The target is a head-to-tail stopper protein from an unclassified Caudoviricetes virus, one of the tailed phages. The sequence used here may be just one domain of it.

Target sequence: MQRNDLEADVVGAALNGDKILVLADTRDVVRPIFETIADAFQGDDGKVMDGVTIRRQNGRERIELRNGSRITFGTVRRPDSLRGLIADRVYTPDGTKVEVLRILEAVTITSPTAATLLYGIRVEA

The starting design was a 94-residue minibinder: MKKIYRLISLGIRGFFLSVRRAYKSGKFNKEDAKKELKELIKELLSIFPPEKREIVKATIVEVMKEELAALDSPSEAEKLLRKVVKEVIEELVQ

Computed backbone of the complex, before any changes:
Amino acid sequence: MQRNDLEADVVGAALNGDKILVLADTRDVVRPIFETIADAFQGDDGKVMDGVTIRRQNGRERIELRNGSRITFGTVRRPDSLRGLIADRVYTPDGTKVEVLRILEAVTITSPTAATLLYGIRVEA
Amino acid sequence: MKKIYRLISLGIRGFFLSVRRAYKSGKFNKEDAKKELKELIKELLSIFPPEKREIVKATIVEVMKEELAALDSPSEAEKLLRKVVKEVIEELVQ
Repeated sequence: MQRNDLEADVVGAALNGDKILVLADTRDVVRPIFETIADAFQGDDGKVMDGVTIRRQNGRERIELRNGSRITFGTVRRPDSLRGLIADRVYTPDGTKVEVLRILEAVTITSPTAATLLYGIRVEA
Repeated sequence: MKKIYRLISLGIRGFFLSVRRAYKSGKFNKEDAKKELKELIKELLSIFPPEKREIVKATIVEVMKEELAALDSPSEAEKLLRKVVKEVIEELVQ
């Protein structure tokens, strides 16, 4: 899955009520993803849309919808911080280590429809 | 107006990706796809202010037509998308 498909896939899942975890290799990669998705939930005047809550705290970025969806953002570099999270869908970079993938299996264990989706990030130089 | 279009475009494109994934995985169901699209439209209509509902509805229809026009293959996933999306457009415009 490419980066530009990632934002659409995440937004579509959130509008469908899914609990989503979006992971990147570093803060420098995940923050632009968060900013792009968060911007989609703000109007032209900068106001957050009705029924949407955006938490911009560095390291704790989250978007919550009234339909019960939440999008949590993080990195694969702190695997212990991922323990105890619950998600219906996890997006993690191509090449995520097996150790982390096992933790993500536990993150999704309570969801009968859960998936861990691998994505490739392309960064313009 | 740009932000209305942006969120709707991401949501509808996300739906198209979801159908393609379901087809590839062998989890293929027209009835579920149509239900999912209707629930997506309901959520999109609810997330914007009520006074903008007609503009949002018109934008949803426009974006769905644009995504249909961008389909360029005879794949079974795209045949499903055409059938489901056309039916929903007809129901929206009555």

The site took in two helical stretches of the target, from Asn4 to Asn16 and from Asp39 to Phe41, along with nearby loops and strands. Nonpolar side chains such as Val11, Leu15, Phe41 and Met49 lay among acidic ones, and the binder met them mainly with its first two helices.

All structures and binding outcomes here were computed, and none was measured in an experiment. Each variant was built from the incumbent, the best design so far, and compared with it. Substitutions are always in the binder, and the residues they touch are always the target's.

## Variant 1: positions 7, 10 and 43

Leu7 to Arg and Leu10 to Met changed the first helix, and Glu43 to Asp the second. Leu7 had rested against the target's Ala40, Phe41 and Met49, Leu10 against Glu7, Ala8 and Val11, and Glu43 against Leu15 and Asn67.

Predicted affinity fell, and the binder shifted its pose. Arg7 formed salt bridges with Asp39 and Asp44 but left the nonpolar patch, while Met10 added Ala40 and Asp43 moved to the target's Met49. The new charge pairs may have been poor compensation for the lost packing, though no substitution could be blamed alone.

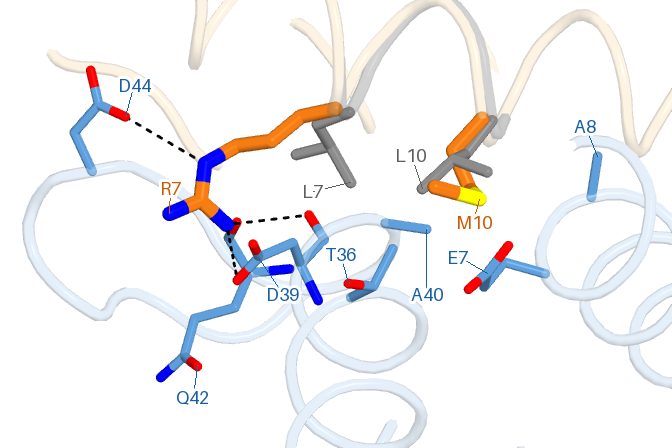
Leu7 to Arg and Leu10 to Met, with the old binder laid onto the new pose, old side chains gray, new ones orange, and target residues including Ala8, Asp39 and Asp44 blue. Throughout, dashed lines are the polar contacts of just the one model drawn; a bond that most other predictions lack is treated as absent in the text.

## Variant 2: positions 7, 10 and 21

Leu7 to Gly and Leu10 to Ile altered the same two leucines. Arg21 to Lys replaced a first-helix residue that paired with the target's Asp9 and touched Leu117, close to the like-charged Arg89.

Computed binding dropped sharply, and the complex could not be modelled reliably. Glycine offers no side chain and tends to destabilize helices, making it a plausible but unproven culprit.

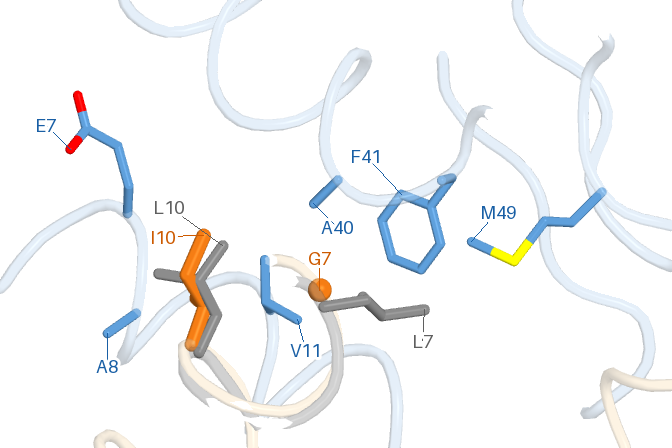
Leu10 to Ile and Leu7 to Gly, with the target's Val11, Ala40, Phe41 and Met49.

## Variant 3: position 10

Leu10 to Met was tested alone, at the spot facing the target's Glu7, Ala8 and Val11.

Predicted binding was essentially unchanged. Methionine, similarly sized and nonpolar, kept the same neighbors, which suggested that the first variant's loss came from its other substitutions. The starting design remained the incumbent.

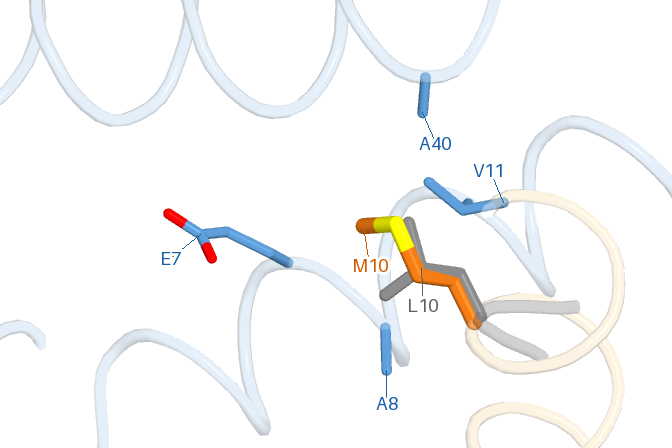
Leu10 to Met beside the target's Glu7, Ala8, Val11 and Ala40.

## Variant 4: position 1

Met1 to Ser changed the binder's first residue, which had only grazed the target's Asp44.

Predicted affinity rose, and this variant became the incumbent. Ser1 made a hydrogen bond to Asp44, so a small polar residue probably suited this acidic loop better than a greasy one.

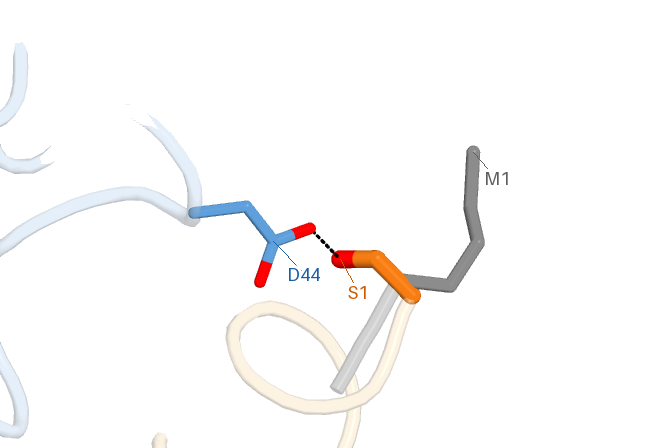
Met1 to Ser next to the target's Asp44.

## Variant 5: position 21

Arg21 to Asp reversed the charge of the side chain that reached the target's Asp9 and Leu117.

The variant underperformed in silico. Both contacts vanished, as did the hydrogen bond from the binder's Arg13 to the target's Asn4 backbone. Asp21 sat near Asp9, so attraction had likely given way to repulsion.

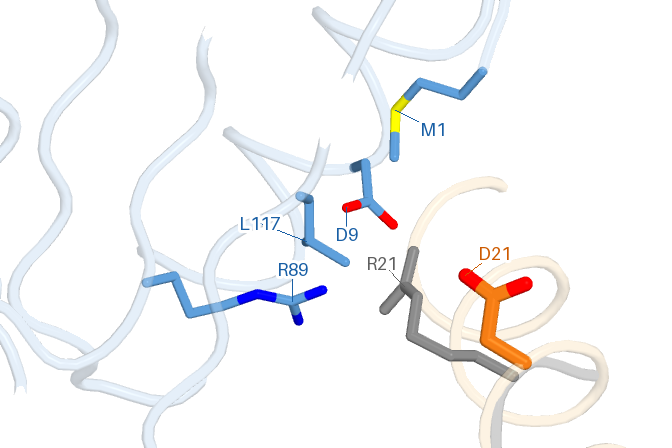
Arg21 to Asp, with the target's Asp9, Arg89 and Leu117.

## Variant 6: positions 6, 7 and 47

Arg6 to Asn, Leu7 to Ile and Ile47 to Leu came together. Arg6 had brushed the target's Thr36, Leu7 covered Ala40, Phe41 and Met49, and Ile47, on the second helix, lay against Phe41 and Val52.

Computed binding went up, and all three joined Ser1 in the new incumbent. Asn6 skimmed Ala40, and Ile7 kept leucine's partners. Leu47 traded Val52 for the target's Met49 and made a backbone-to-backbone hydrogen bond with Asp50, while the binder's Lys3 gained one to the Gln42 backbone. A snugger fit around the nonpolar patch may explain the gain, but the credit could not be divided.

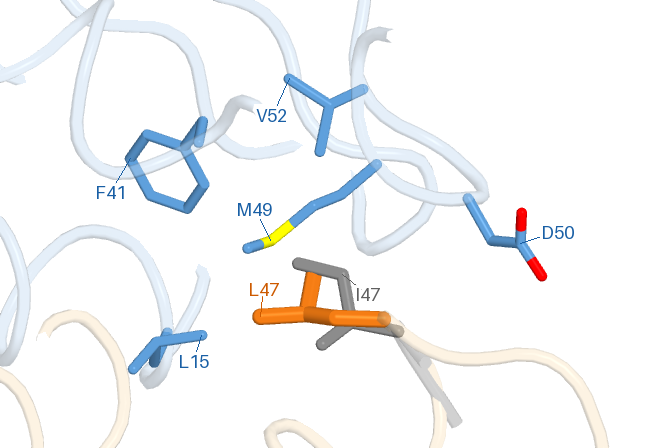
Ile47 to Leu among the target's Phe41, Met49, Asp50 and Val52.

## Variant 7: position 49

Pro49 to Met altered a binder loop residue in faint contact with the target's Asp50.

Predicted affinity held level, and the incumbent stayed. The methionine found no stable partner, suggesting that this position contributed little.

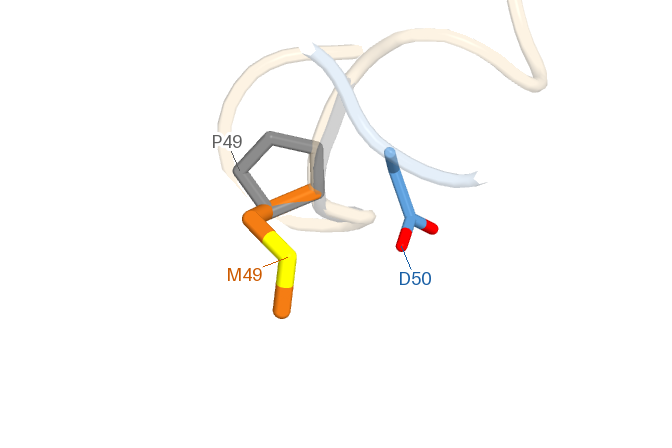
The binder's Pro49 to Met, near the target's Asp50.

## Variant 8: positions 6, 13 and 75

This variant combined Asn6 to Arg, Arg13 to Lys and Ser75 to Lys. Asn6 had skimmed the target's Ala40, and Ser75, in a loop, had no lasting contact. Arg13, on the first helix, bonded to the Asn4 backbone, paired with Asp5 and touched Ala8.

Computed binding hardly moved, so nothing was kept. Lys13 only grazed Ala8, Arg6 stayed peripheral, and Lys75 found no partner. The contacts did not explain why losing Arg13's polar bonds cost so little.

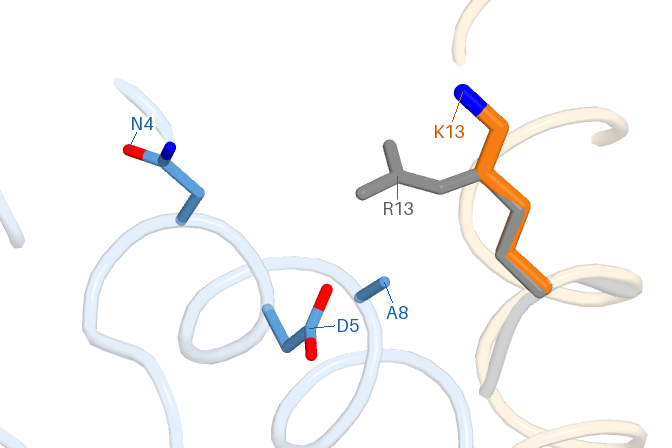
Arg13 to Lys, with the target's Asn4, Asp5 and Ala8.

## Variant 9: positions 7, 10 and 43

Ile7 to Leu, Leu10 to Phe and Glu43 to Asp changed residues lying against the target's Phe41 patch, Val11 and Leu15, respectively.

Predicted binding was greatly reduced. Leu7 kept the same partners, Phe10 also reached Thr36 and Ala40, and Asp43 added a hydrogen bond to Asn67. However, the binder's Lys3 lost its bonds to the Asp39 and Gln42 backbones. The bulky ring may have nudged the first helix out of place, although it was never tested alone.

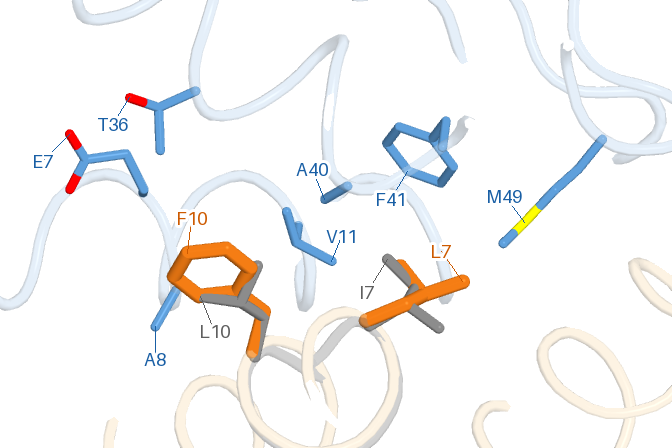
Leu10 to Phe and Ile7 to Leu, with the target's Val11, Thr36, Ala40 and Phe41.

## Variant 10: positions 6, 7 and 17

Asn6 to Gly, Ile7 to Leu and Leu17 to Thr all lay on the first helix. Asn6 and Ile7 had adjoined the target's Ala40, while Leu17 leaned on Asp5 and Asp9.

Computed binding went down. Leu7 retained its neighbors, but Gly6 lost contact and Thr17 scarcely reached Asp9. The binder's Arg13 also lost its salt bridge, and Leu47 lost the target's Met49. Smaller side chains with weaker helix preferences may have loosened the interface.

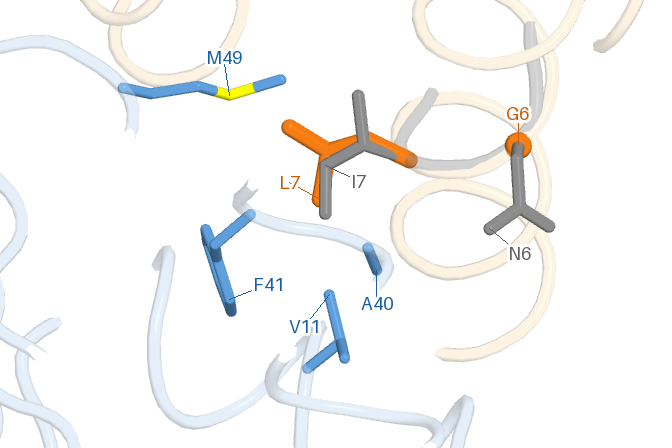
Ile7 to Leu and Asn6 to Gly, with the target's Val11, Ala40, Phe41 and Met49.

## Variant 11: position 49

Pro49 to Arg put a positive charge on the binder loop that brushed the target's Asp50.

Predicted binding stayed about the same, and the proline was retained. Arg49 touched Asp50 only lightly and formed no salt bridge, apparently gaining little from the nearby opposite charge.

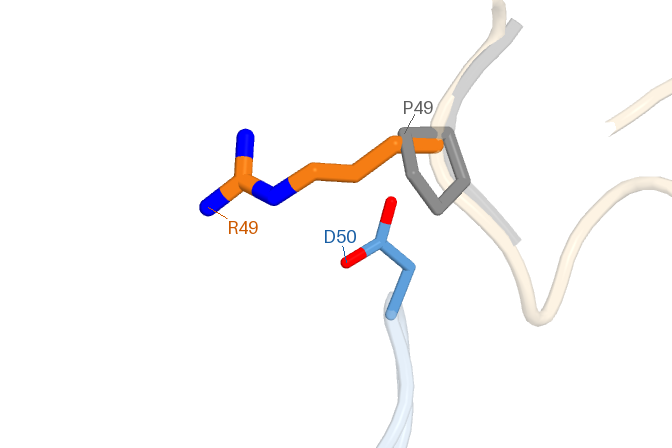
Pro49 to Arg beside the target's Asp50.

## Variant 12: position 41

Ile41 to Val trimmed a second-helix residue that had no consistent contact with the target.

The variant roughly matched the incumbent in silico and did not replace it. Valine also stayed clear of the target, which probably explains the tie.

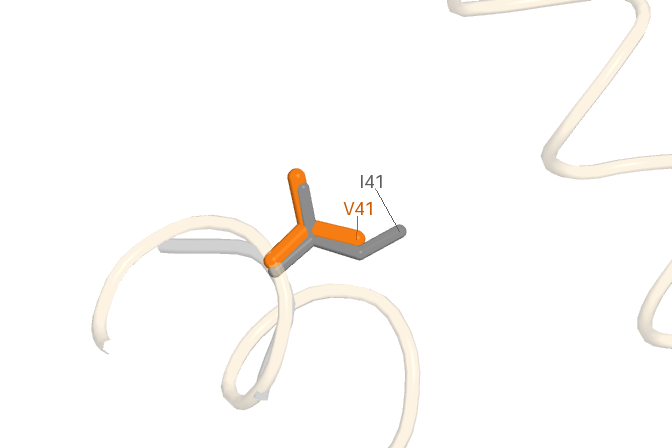
Ile41 to Val, with no target residue close enough to draw.

## Variant 13: positions 3, 36 and 44

Lys3 to Ser came with Glu36 to Ala and Leu44 to Phe. Lys3, early in the first helix, had paired with the target's Asp39, bonded to the Asp39 and Gln42 backbones, and lain along Gly43 and Asp44. On the second helix, Glu36 grazed Asn16 and Leu44 touched Leu15.

Predicted affinity was little changed, and the incumbent stood. Ser3 hydrogen-bonded to the side chain and backbone of Asp44, perhaps making up for the lysine's lost bonds. Phe44 still met Leu15, while Ala36 lost contact.

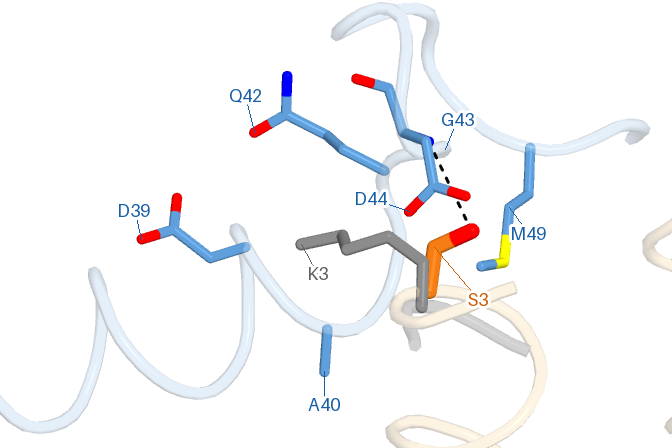
Lys3 to Ser, with the target's Asp39, Gln42, Gly43 and Asp44.

## Variant 14: positions 3, 14 and 47

The substitutions were Lys3 to Leu, Gly14 to Asn and Leu47 to His. Lys3 had held the target's Asp39 and adjoining loop, first-helix Gly14 had skimmed Ala8, Asp9 and Gly12, and Leu47 had met Phe41, Met49 and the Asp50 backbone.

Predicted affinity fell steeply. Leu3 touched Phe41, Gln42 and Met49 without any polar bonds, and Asn14 pressed against Asp9 and Gly12. His47 reached Leu15 but lost Phe41 and the backbone bond. Lost hydrogen bonds, crowding at position 14 and a polar ring on a greasy surface could each have contributed.

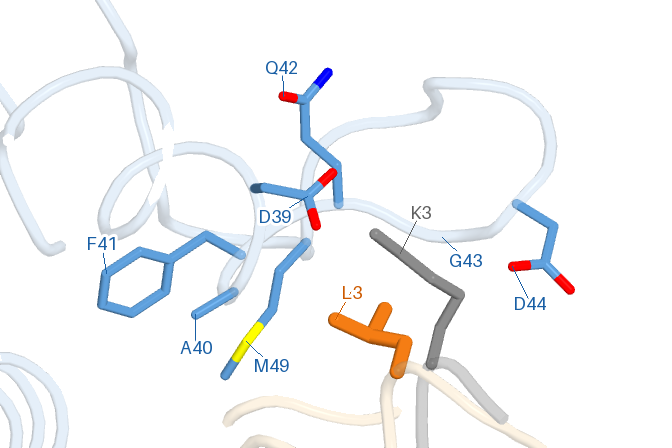
Lys3 to Leu, with the target's Asp39, Phe41, Gln42 and Met49.

## Variant 15: positions 3, 47 and 48

Lys3 to Arg and Leu47 to Phe revisited the contacts with the target's Asp39 and Phe41. Phe48 to His changed a loop residue resting on the target's Met49.

Predicted binding was reduced. Arg3 still bonded to the Asp39 backbone but formed no salt bridge, and His48 stayed on Met49. Phe47 spread onto Leu15, Val52 and Leu65 yet lost the Asp50 backbone bond. Broader packing may not have offset the missing polar bonds.

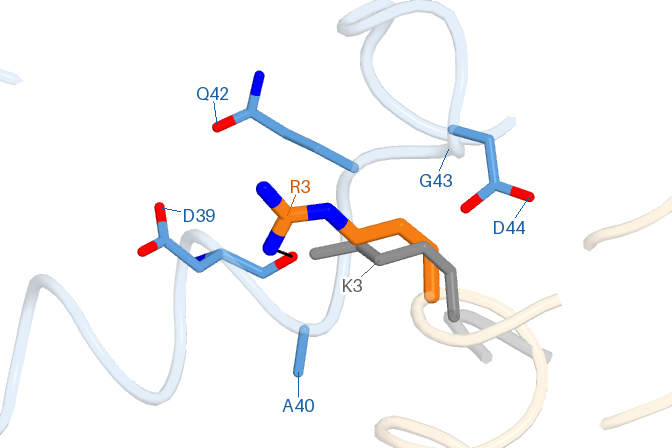
Lys3 to Arg, with the target's Asp39, Gln42, Gly43 and Asp44.

## Variant 16: positions 3, 6 and 49

Lys3 to Leu was joined by Asn6 to Tyr and Pro49 to Asn. Beside Lys3's bonds to the target's Asp39 and Gln42, the other two had made only faint contacts, with Ala40 and Asp50 respectively.

Computed binding went down substantially. Leu3 lay along Gly43 and Asp44 without hydrogen bonds, Tyr6 settled against Ala40, and Asn49 had no stable partner. Both variants carrying Leu3 fared badly, which pointed to the lost polar contacts without isolating them.

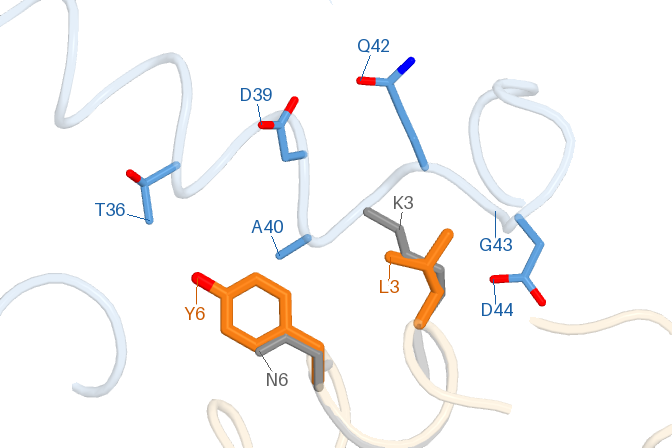
Lys3 to Leu and Asn6 to Tyr, with the target's Asp39, Ala40, Gly43 and Asp44.

## The final design

The best design overall was variant 6, carrying Met1 to Ser, Arg6 to Asn, Leu7 to Ile and Ile47 to Leu. Its interface was modelled with confidence, and its predicted binding was far better than that of the starting design.

Final sequence: SKKIYNIISLGIRGFFLSVRRAYKSGKFNKEDAKKELKELIKELLSLFPPEKREIVKATIVEVMKEELAALDSPSEAEKLLRKVVKEVIEELVQ

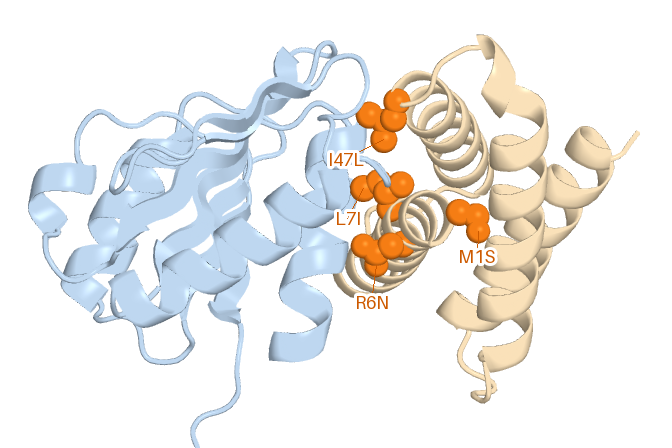
The whole final complex, with the target pale blue, the binder pale orange, and side chains that differ from the start as orange spheres.

## What this target wants

The predictions favored medium-sized nonpolar side chains at the center: the binder's Ile7 and Leu47 on the target's Phe41 and Met49, and leucine or methionine at position 10 against Val11. The binder's Phe48, Leu40, Glu43 and Leu44 completed the cover over Met49 and Leu15, while Leu17 lay along Asp5 and Asp9.

At the acidic edges, the predictions favored polar partners: serine at binder position 1 for the target's Asp44, lysine or possibly serine at position 3, and arginine at position 21 for Asp9. Binder positions 41 and 49 were indifferent to the single substitutions tried.

The clearest thing to avoid was a negative charge at position 21. Leucine at 3, arginine or glycine at 7, and rings at 10 or 47 also accompanied losses in predicted affinity, though always alongside other substitutions.